Interviewer: The target is cobalamin synthesis protein P47K from Betaproteobacteria, or possibly one domain of it: MHHHRDDIHSFVFESERAFDPMKLERYIGSLTSVYGPDMLRYKGVLYLDGVDRRVVFQGVHMLAVSDALDPWGTRTPSSKIVFIGRNLPEEAICRGLATCLVR

The starting binder is an antibody Fv, numbered sequentially along each chain: VH: EVQLVESGGGLIQPGGSLRLSCSASEFTFSDYDMTWVRQAPGKGLEWVSIIYDNGDTNYADSVKGRFSISRDDSRNTLYLQMNSLRAEDTAVYYCARFGHSFLAPFKGIGFDIWGQGTMVTVSS VL: QSALTQPPSASGSPGQSVTISCTGTRSDGGKLYGVSWYQQHPGKAPKLIISEANNRPSGVPARFSGSKSGNRASLTVSGLQTEDEADYYCSSIDLDKASFVFGTGTKVTVL

A model of the two together, with the target as the first chain:
């Protein structure tokens, strides 16, 4: 007998390379358009090119929000994004996120 | 200029049905999330429903199961099908565009374009 | 569902400042996300005046400003003018329900 619901799992994307904010927003928009209903929660701290502050973002399905936090200061800037959802294609998502990094 | 124009409001008895329309112009309708927001006479604003550019929907608890939002991107038109109407559904219904730019240099979230509204009265 | 709490009214003389609060409830976790502010003149549709806690859309006068901390957001109208007499509403995103909530509204009177 088949399960009535799919397994829920999580994965993490990390990088010390900055994101291009415009590329990242376009990618998240495309990602939520395809997988939004199955993206139960996603959140992280972002290192954005051209932004001296830590940026927190989080979302549920199609809705994402962000807030600027304190400056990076002496911390090594890095992004860490946690995804929680159903049947999410981890490799494809991480590869897509990597295309949004500056060189 | 960017415009939203609602139509289809009127007087209806409790338990009845009504379909609202919202015509959009001067922007790429298929790129935007669209919403309905209502305001009972002398009262505040209440969010009713959203339809995203990919067609997914969500509703306020007060209207779930009774209201259905839809869009026709080829006609630049948003719809709200209202069934099982109640007296508390009496309100001006506004069509609104939802702007959702959460990271780009011009970050902004909100209902950035509104129609003039159409009045729905549910009365015996 | 739960409306955000705003004072029912506020007033000031021309040239003064008026500040309107918008407060989330403890039952929703107490944090405000995606706060925006709307101005509504009698018989007219609402107009977005502050996007996020503090971004002002093009064409909105600089005397309108916003801020946010924790479960509280504020709209300040400085240099109050007679055309600022209107109803003002805040709005926030309820991330748990993927839905939107408006504040109870504040009538601003210019004396």
């Amino acid at each position: 007998m088949h399960h009535h619901r799919d397994d829920i799992h999580s994965f993490v994307f990390e990088s010390e390379r900055a994101f291009d904010p415009m590329k990242l927003e376009r990618y998240i928009g495309s990602l939520t358009s395809v997988y939004g209903p199955d993206m139960l929660r996603y959140k992280g701290v972002l290192y954005l090119d051209g932004v001296d502050r830590r940026v927190v973002f989080q979302g549920v399905h199609m809705l994402a929000v962000s807030d600027a936090l304190d400056p990076w200061g002496t911390r090594t800037p890095s992004s860490k994004i946690v995804f929680i959802g159903r049947n999410l294609p981890e490799e494809a998502i991480c590869r897509g996120l990597a295309t949004c990094l500056v060189r | 200029e960017v415009q939203l124009v609602e139509s289809g409001g009127g007087l209806i008895q409790p338990g009845g049905s009504l379909r609202l329309s919202c015509s959009a112009s001067e922007f790429t309708f298929s790129d935007y999330d669209m919403t309905w927001v209502r305001q009972a006479p002398g009262k505040g604003l209440e969010w009713v429903s959203i339809i995203y550019d990919n067609g997914d929907t969500n509703y306020a608890d007060s209207v779930k199961g009774r209201f259905s939002i839809s869009r026709d991107d080829s006609r630049n038109t948003l719809y709200l099908q209202m069934n099982s109407l109640r007296a508390e559904d009496t309100a001006v219904y506004y069509c609104a565009r939802f702007g959702h730019s959460f990271l780009a240099p011009f970050k902004g979230i909100g209902f950035d374009i509104w129609g003039q509204g159409t009045m729905v009265t549910v009365s015996s | 569902q739960s409306a955000l709490t705003q004072p029912p009214s506020a007033s000031g003389s021309p040239g003064q400042s008026v500040t309107i609060s918008c407060t989330g409830t403890r039952s929703d976790g107490g944090k405000l996300y995606g706060v925006s502010w709307y101005q509504q003149h009698p018989g007219k549709a609402p107009k977005l005046i502050i996007s996020e806690a503090n971004n002002r859309p093009s064409g909105v006068p600089a005397r309108f400003s916003g801020s946010k901390s924790g479960n509280r957001a504020s709209l300040t109208v400085s240099g109050l003018q007679t055309e600022d007499e209107a109803d003002y509403y805040c709005s926030s995103i309820d991330l748990d329900k993927a839905s939107f909530v408006f504040g109870t509204g504040t009538k601003v009177t210019v004396l």

What does the site look like?

Designer: On the target, helical residues from P21 to S33 lie beside strands carrying R41, L46, F57 to V60 and L63 to A68, with M62 in a loop. All the structures and binding effects are computed, and none of these binders has been made or tested.

Interviewer: One variant combines VH K107S, VL D96Y and VL A98F. K107 hydrogen-bonds to the backbone of target S66, D96 forms a salt bridge with target R41, and A98 grazes target L63. Would the predictions prefer it to the starting baseline?

Designer: No, it does far worse and has no reliable pose. Losing two polar links while adding two bulky rings may be responsible, but the effects cannot be separated.

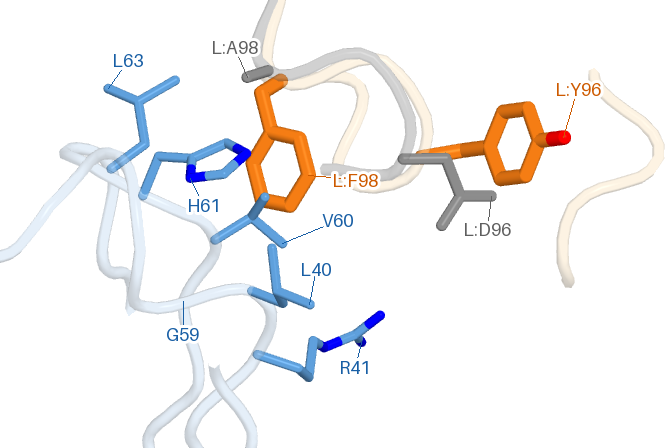
VL A98F and D96Y are overlaid on the baseline pose near target R41 and L63, with old side chains gray, new ones orange and target residues blue. In every panel, a dashed line is a polar contact in that particular model; only those that persist from model to model count as bonds in the text.

Interviewer: VL N54S changes a CDR-L2 residue with no stable target contact. How is it expected to fare?

Designer: About equally, so the baseline stays. Serine makes no lasting contact either, which probably explains the indifference.

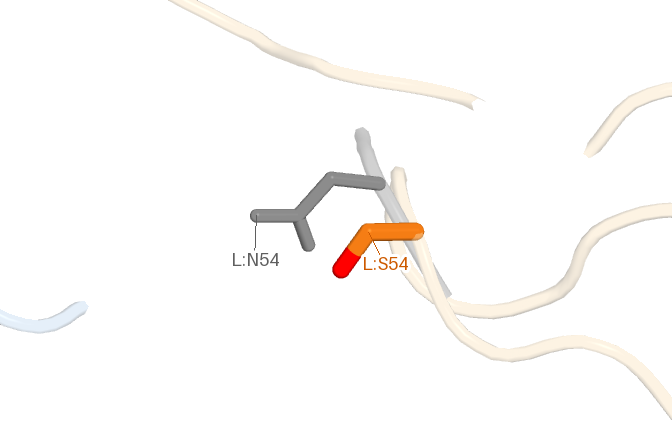
VL N54S is shown, with no target residue close enough to draw.

Interviewer: Take VH Y52L with VL E52Y. The tyrosine rests against target M62 and L63, and the glutamate skims target S66. Is association predicted to weaken or strengthen?

Designer: To weaken greatly, with no dependable pose. Leucine may cover that hydrophobic pair poorly, or the new tyrosine may crowd the strand.

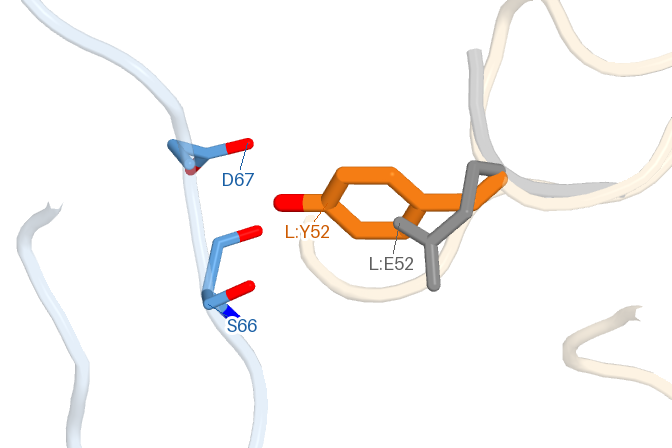
VL E52Y is overlaid on the baseline pose beside target S66 and D67.

Interviewer: What about VH Y52F, VH L103E and VL D96G? Y52 and D96 make the contacts just described. L103 nestles against target L24, E25 and L46, and its backbone hydrogen-bonds to E25. Would this be preferred?

Designer: No, predicted binding is far worse, and the pose is uncertain. A carboxylate probably suits that greasy patch next to target E25 badly, though glycine also gives up the salt bridge to target R41.

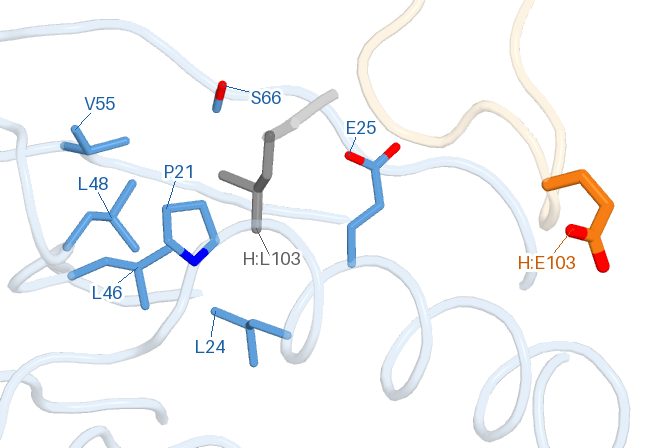
VH L103E is overlaid on the baseline pose among target L24, E25 and L46.

Interviewer: Another variant joins VH L103E to VH D53F and H100N. D53 brushes target S33, while H100 lies against target L63 and A64 and hydrogen-bonds to the A64 backbone. How does it fare?

Designer: Far worse in the prediction, again without a trustworthy pose. Both L103E variants point to a poor place for negative charge, although neither isolates it.

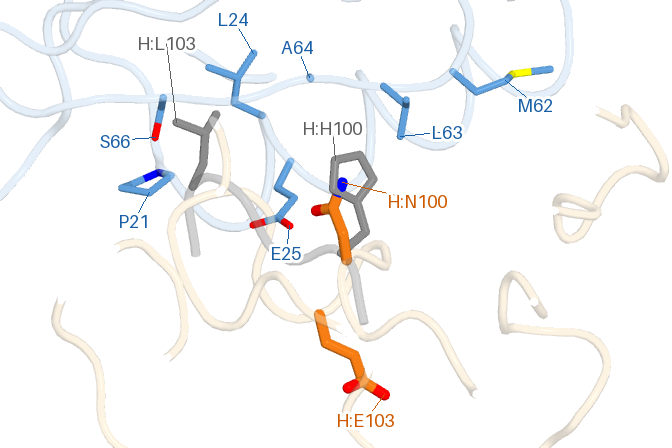
VH L103E and H100N are overlaid on the baseline pose near target L24, E25, L63 and A64.

Interviewer: VH F102E comes alone. The phenylalanine contacts target E25, I28 and A64, and its backbone hydrogen-bonds to target E25 and S66. Does modelled association weaken or strengthen?

Designer: It weakens greatly, and no convincing pose emerges. Here one substitution is responsible. The ring bridges helix and strand, and glutamate would presumably bury a charge there, close to another acid.

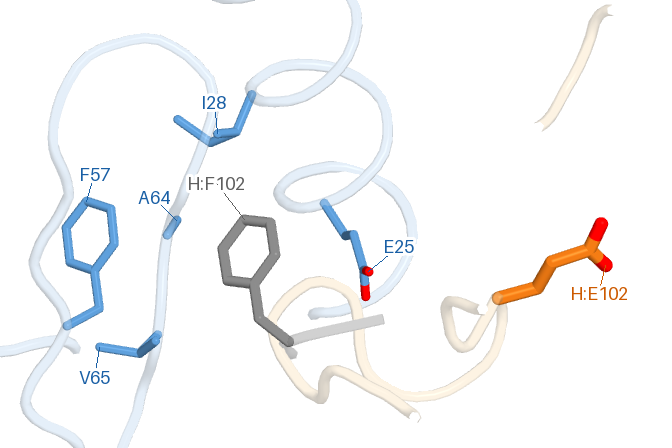
VH F102E is overlaid on the baseline pose among target E25, I28, F57 and A64.

Interviewer: Consider VH S101T, VH I109T and VL N54S. S101 hydrogen-bonds to target E25, I109 lightly meets target A64 and V65, and VL N54 has no regular partner. Would this be preferred?

Designer: Yes, it is predicted to bind better, and all three enter the baseline. T101 only grazes target E25 and the other two make no stable contact, so contacts do not explain the gain. Since N54S was neutral alone, the VH pair is the likelier source, perhaps through loop shape.

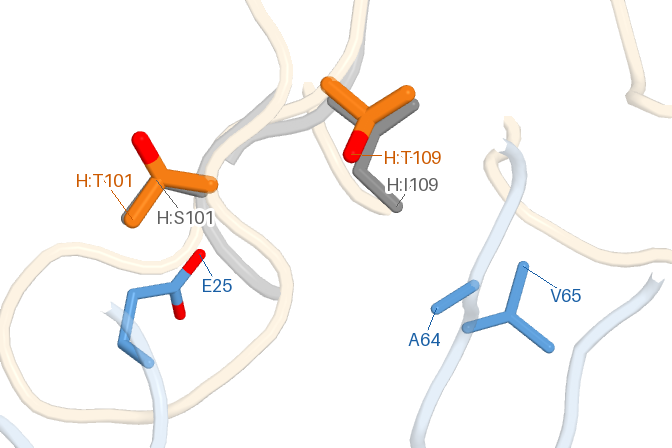
VH S101T and I109T are shown with target E25, A64 and V65.

Interviewer: Now VH Y52E, VH D56S and VL Y33I. Y52 covers target M62 and L63, D56 touches target P37 and M62, and Y33 hydrogen-bonds to target Q58 while leaning on target V65. How does it fare?

Designer: Far worse, with no credible pose predicted. Plausibly, glutamate mismatches the hydrophobic pair, and isoleucine lacks the hydroxyl for target Q58, but their shares are unknown.

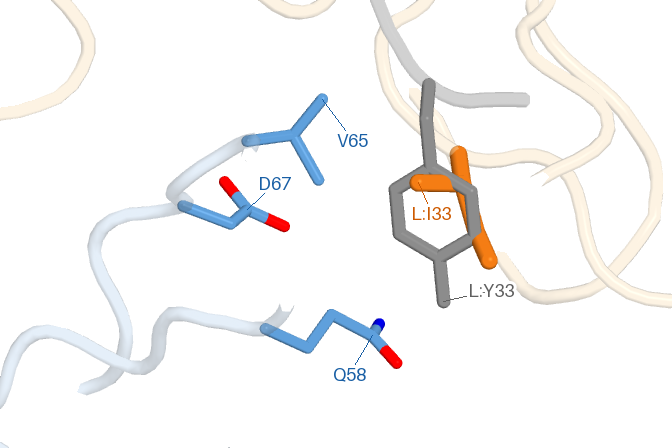
VL Y33I is shown with target Q58, V65 and D67.

Interviewer: VL S99T alters a serine in marginal contact with target L63. Does predicted association weaken or strengthen?

Designer: Neither, and the baseline stands. Threonine has no persistent contact, suggesting that the serine's touch matters little.

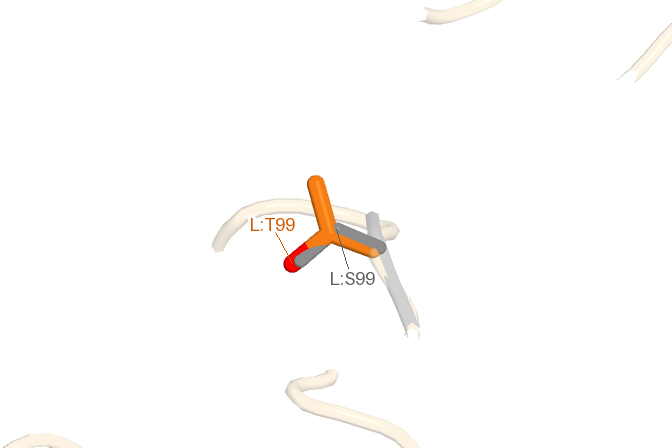
VL S99T is shown, with no target residue within drawing range.

Interviewer: Try VH N54D, F98A and F102H. N54 touches target S33 and hydrogen-bonds to its backbone, and F98 meets target L63. F102 now contacts target E25, I28, F57 and A64, alongside its backbone bonds. Would this be preferred?

Designer: No, it is computed to be far worse, and its placement is unreliable. Two hydrophobic rings become smaller or more polar. That fits the F102E result, though the aspartate could also contribute.

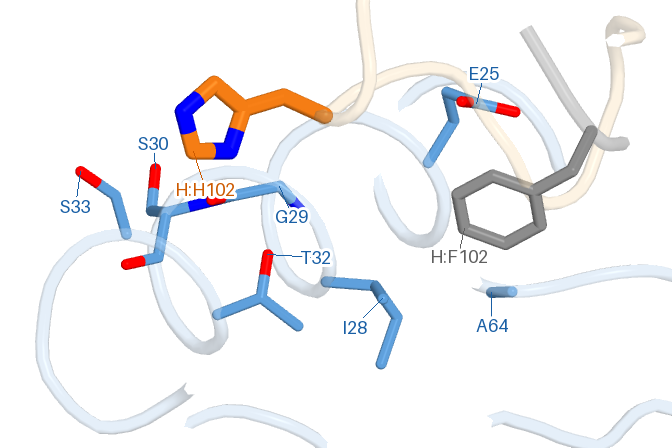
VH F102H is overlaid on the baseline pose near target E25, I28, G29 and A64.

Interviewer: VH G99V replaces a CDR-H3 glycine that has no consistent target contact. How does it fare?

Designer: Better in the prediction, so it joins the baseline. Valine makes no steady contact itself. However, VH L103 gains target F57 as VH F102 loses it, VH F106 reaches target P21, and the VH A104 backbone hydrogen-bonds to target S66. Valine probably restricts the loop to a more suitable shape.

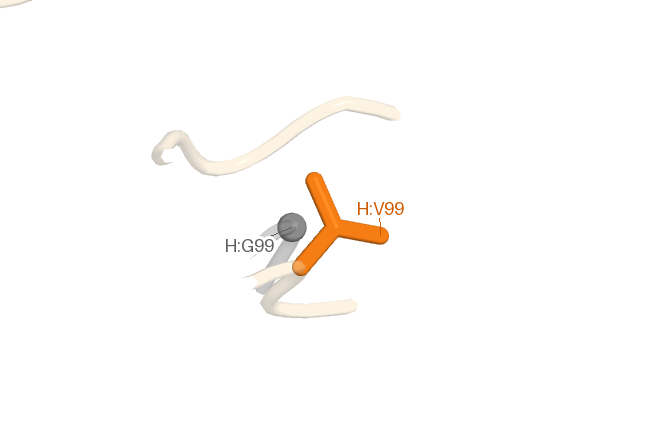
VH G99V is shown, with no target residue near enough to appear.

Interviewer: VH D53L and N54K come together. D53 skims target S33, and N54 has its contact and backbone bond with that serine. Does association weaken or strengthen?

Designer: It is predicted to strengthen, and both are carried forward. L53 still only skims target S33, K54 lies against it without the hydrogen bond, and VH Y52 loses target L63. These contacts leave the gain unexplained. The more positive charge may help, but that is conjecture.

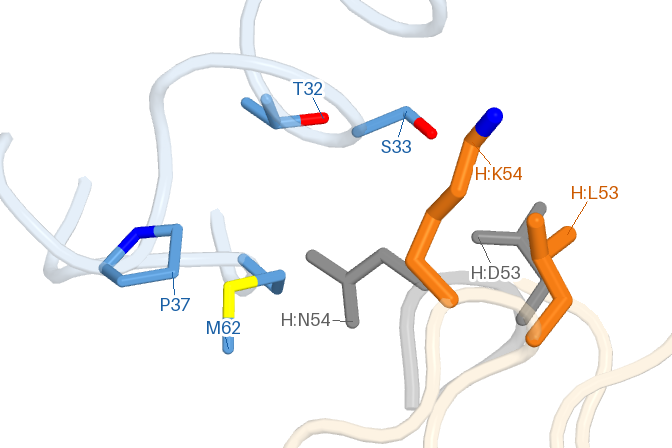
VH N54K and D53L are shown with target T32, S33, P37 and M62.

Interviewer: What of VH Y52F, L53F and F98Y? Y52 sits on target M62, L53 brushes target S33, and F98 rests on target L63. Would this be preferred?

Designer: No, the baseline is predicted to bind better. F52 reaches target M62 and L63, but F53 has no stable contact and Y98 hardly meets L63. Despite new polar links to target S66 and D67, VH H100 loses target L63, VH F102 target G29, and VH L103 target I28. I infer that CDR-H3 sits less snugly.

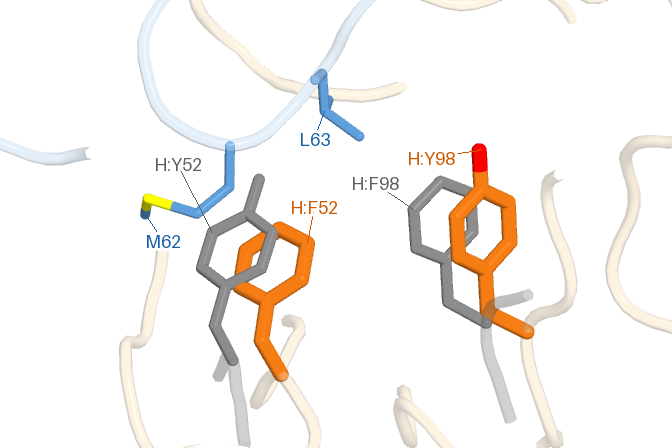
VH Y52F and F98Y are shown with target M62 and L63.

Interviewer: VH F98Y also appears with VH A104D. Besides the F98 contact with target L63, A104 touches target S66 and D67 and bonds to S66 through its backbone. How does this fare?

Designer: Far worse, by prediction. Y98 again only grazes target L63, and the D104 backbone bonds to target E25 instead. VH F102 exchanges target G29 for F57 and V65, while VH L103 loses target I28 and F57. Repulsion from target D67 may displace the loop, though the tyrosine could share the blame.

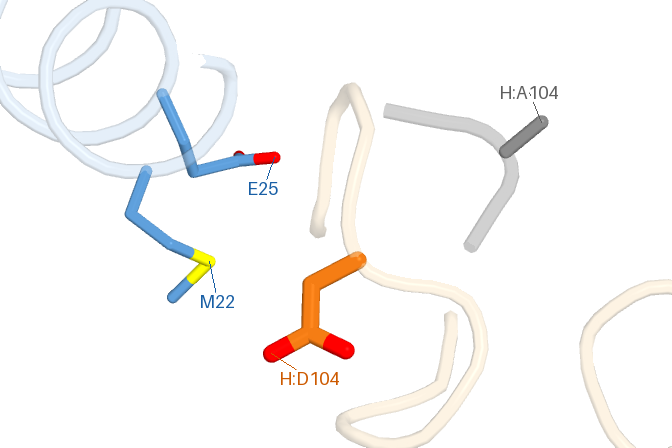
VH A104D is shown near target M22 and E25, with the old binder overlaid on the new pose.

Interviewer: Take VH Y52T and F106Y. Y52 contacts target M62, and F106 lies across target P21, M22 and E25. Does modelled association weaken or strengthen?

Designer: It weakens. T52 keeps target M62, but Y106 has no lasting contact, and CDR-H3 again loses target I28 and G29 despite gaining links elsewhere. The added hydroxyl may suit that largely nonpolar patch poorly, although the smaller residue at 52 could matter too.

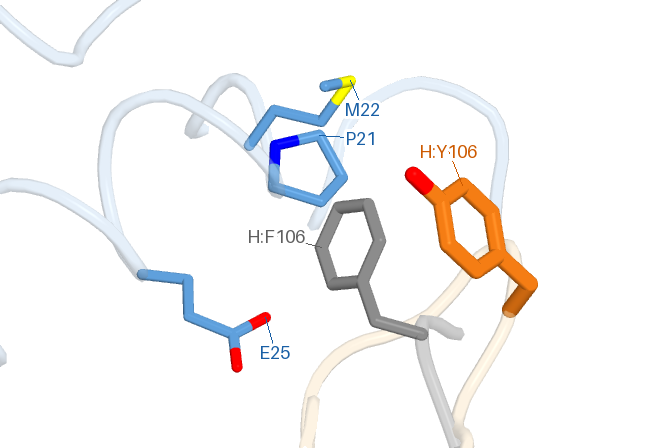
VH F106Y is shown with target P21, M22 and E25.

Interviewer: Consider VH K54N, H100N and T101S. K54 touches target S33, H100 contacts target L63 and bonds to the target A64 backbone, and T101 skims target E25 and A64. Would this be preferred?

Designer: No, predicted binding is worse. N54 and S101 recover their hydrogen bonds, and N100 keeps the backbone bond but loses target L63. VH F102 also loses target G29, and VH L103 target I28 and F57. The extra hydrogen bonds apparently do not repay the lost packing.

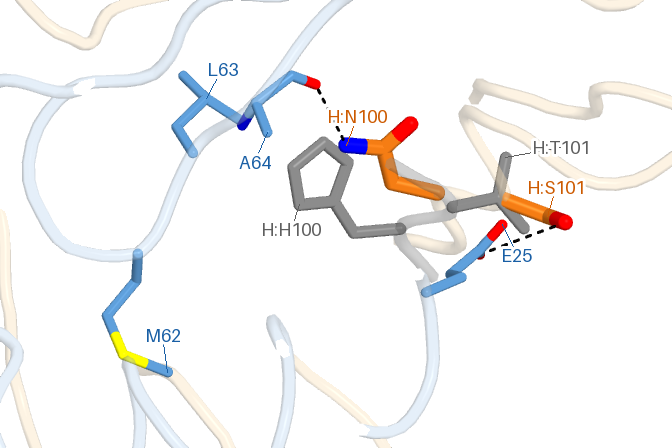
VH H100N and T101S are shown with target E25, M62, L63 and A64.

Interviewer: How about VH F102I, VH L103W and VL F100L? F102 contacts target E25, I28, G29 and A64, and L103 contacts target L24, E25, I28 and F57, both with backbone bonds. F100 meets target L63. How does it fare?

Designer: Far worse in the prediction. I102 and W103 keep their backbone bonds and touch more residues, with tryptophan also bonding to the target P21 backbone. Yet VL L100, VH F98 and VH H100 all lack their contact with target L63, which VL I93 picks up. The reshaped loop tip may disturb the fit around that leucine, or VL F100L may do so directly.

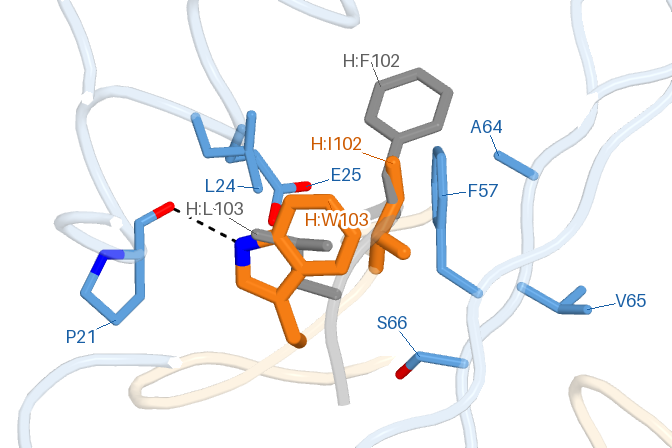
VH F102I and L103W are shown with target P21, L24, E25, F57 and A64.

Interviewer: Which design is best overall?

Designer: It carries VH D53L, N54K, G99V, S101T and I109T, plus VL N54S. It has a confidently modelled interface and is predicted to bind far better than the start: VH: EVQLVESGGGLIQPGGSLRLSCSASEFTFSDYDMTWVRQAPGKGLEWVSIIYLKGDTNYADSVKGRFSISRDDSRNTLYLQMNSLRAEDTAVYYCARFVHTFLAPFKGTGFDIWGQGTMVTVSS VL: QSALTQPPSASGSPGQSVTISCTGTRSDGGKLYGVSWYQQHPGKAPKLIISEASNRPSGVPARFSGSKSGNRASLTVSGLQTEDEADYYCSSIDLDKASFVFGTGTKVTVL

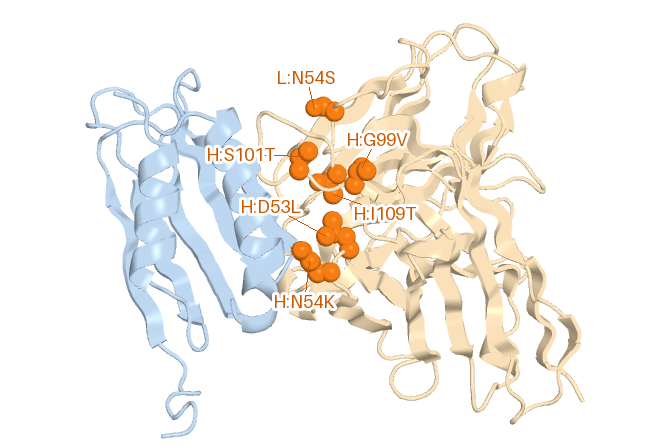
The final complex shows the target pale blue, the binder pale orange and side chains that differ from the start as orange spheres.

Interviewer: So what does this target want from a binder?

Designer: The predictions favor a hydrophobic CDR-H3 tip, with phenylalanine at VH 102 and leucine at 103 against target I28 and its neighbors, and backbone bonds to target E25 and S66. They favor valine over glycine at VH 99, probably for loop shape. The best design also surrounds target L63 with VH F98, VH H100 and VL F100, covers target M62 with VH Y52, and lays VH F106 over target P21 and M22. Its polar links include VL Y33 to target Q58, VL D96 to target R41 and VL K68 to target D67.

The predictions argue against acids at VH 102 to 104, most clearly at 102. Less certainly, since those substitutions come in groups, they discourage adding hydroxyls to VH F98 or F106 and trading close packing for extra hydrogen bonds.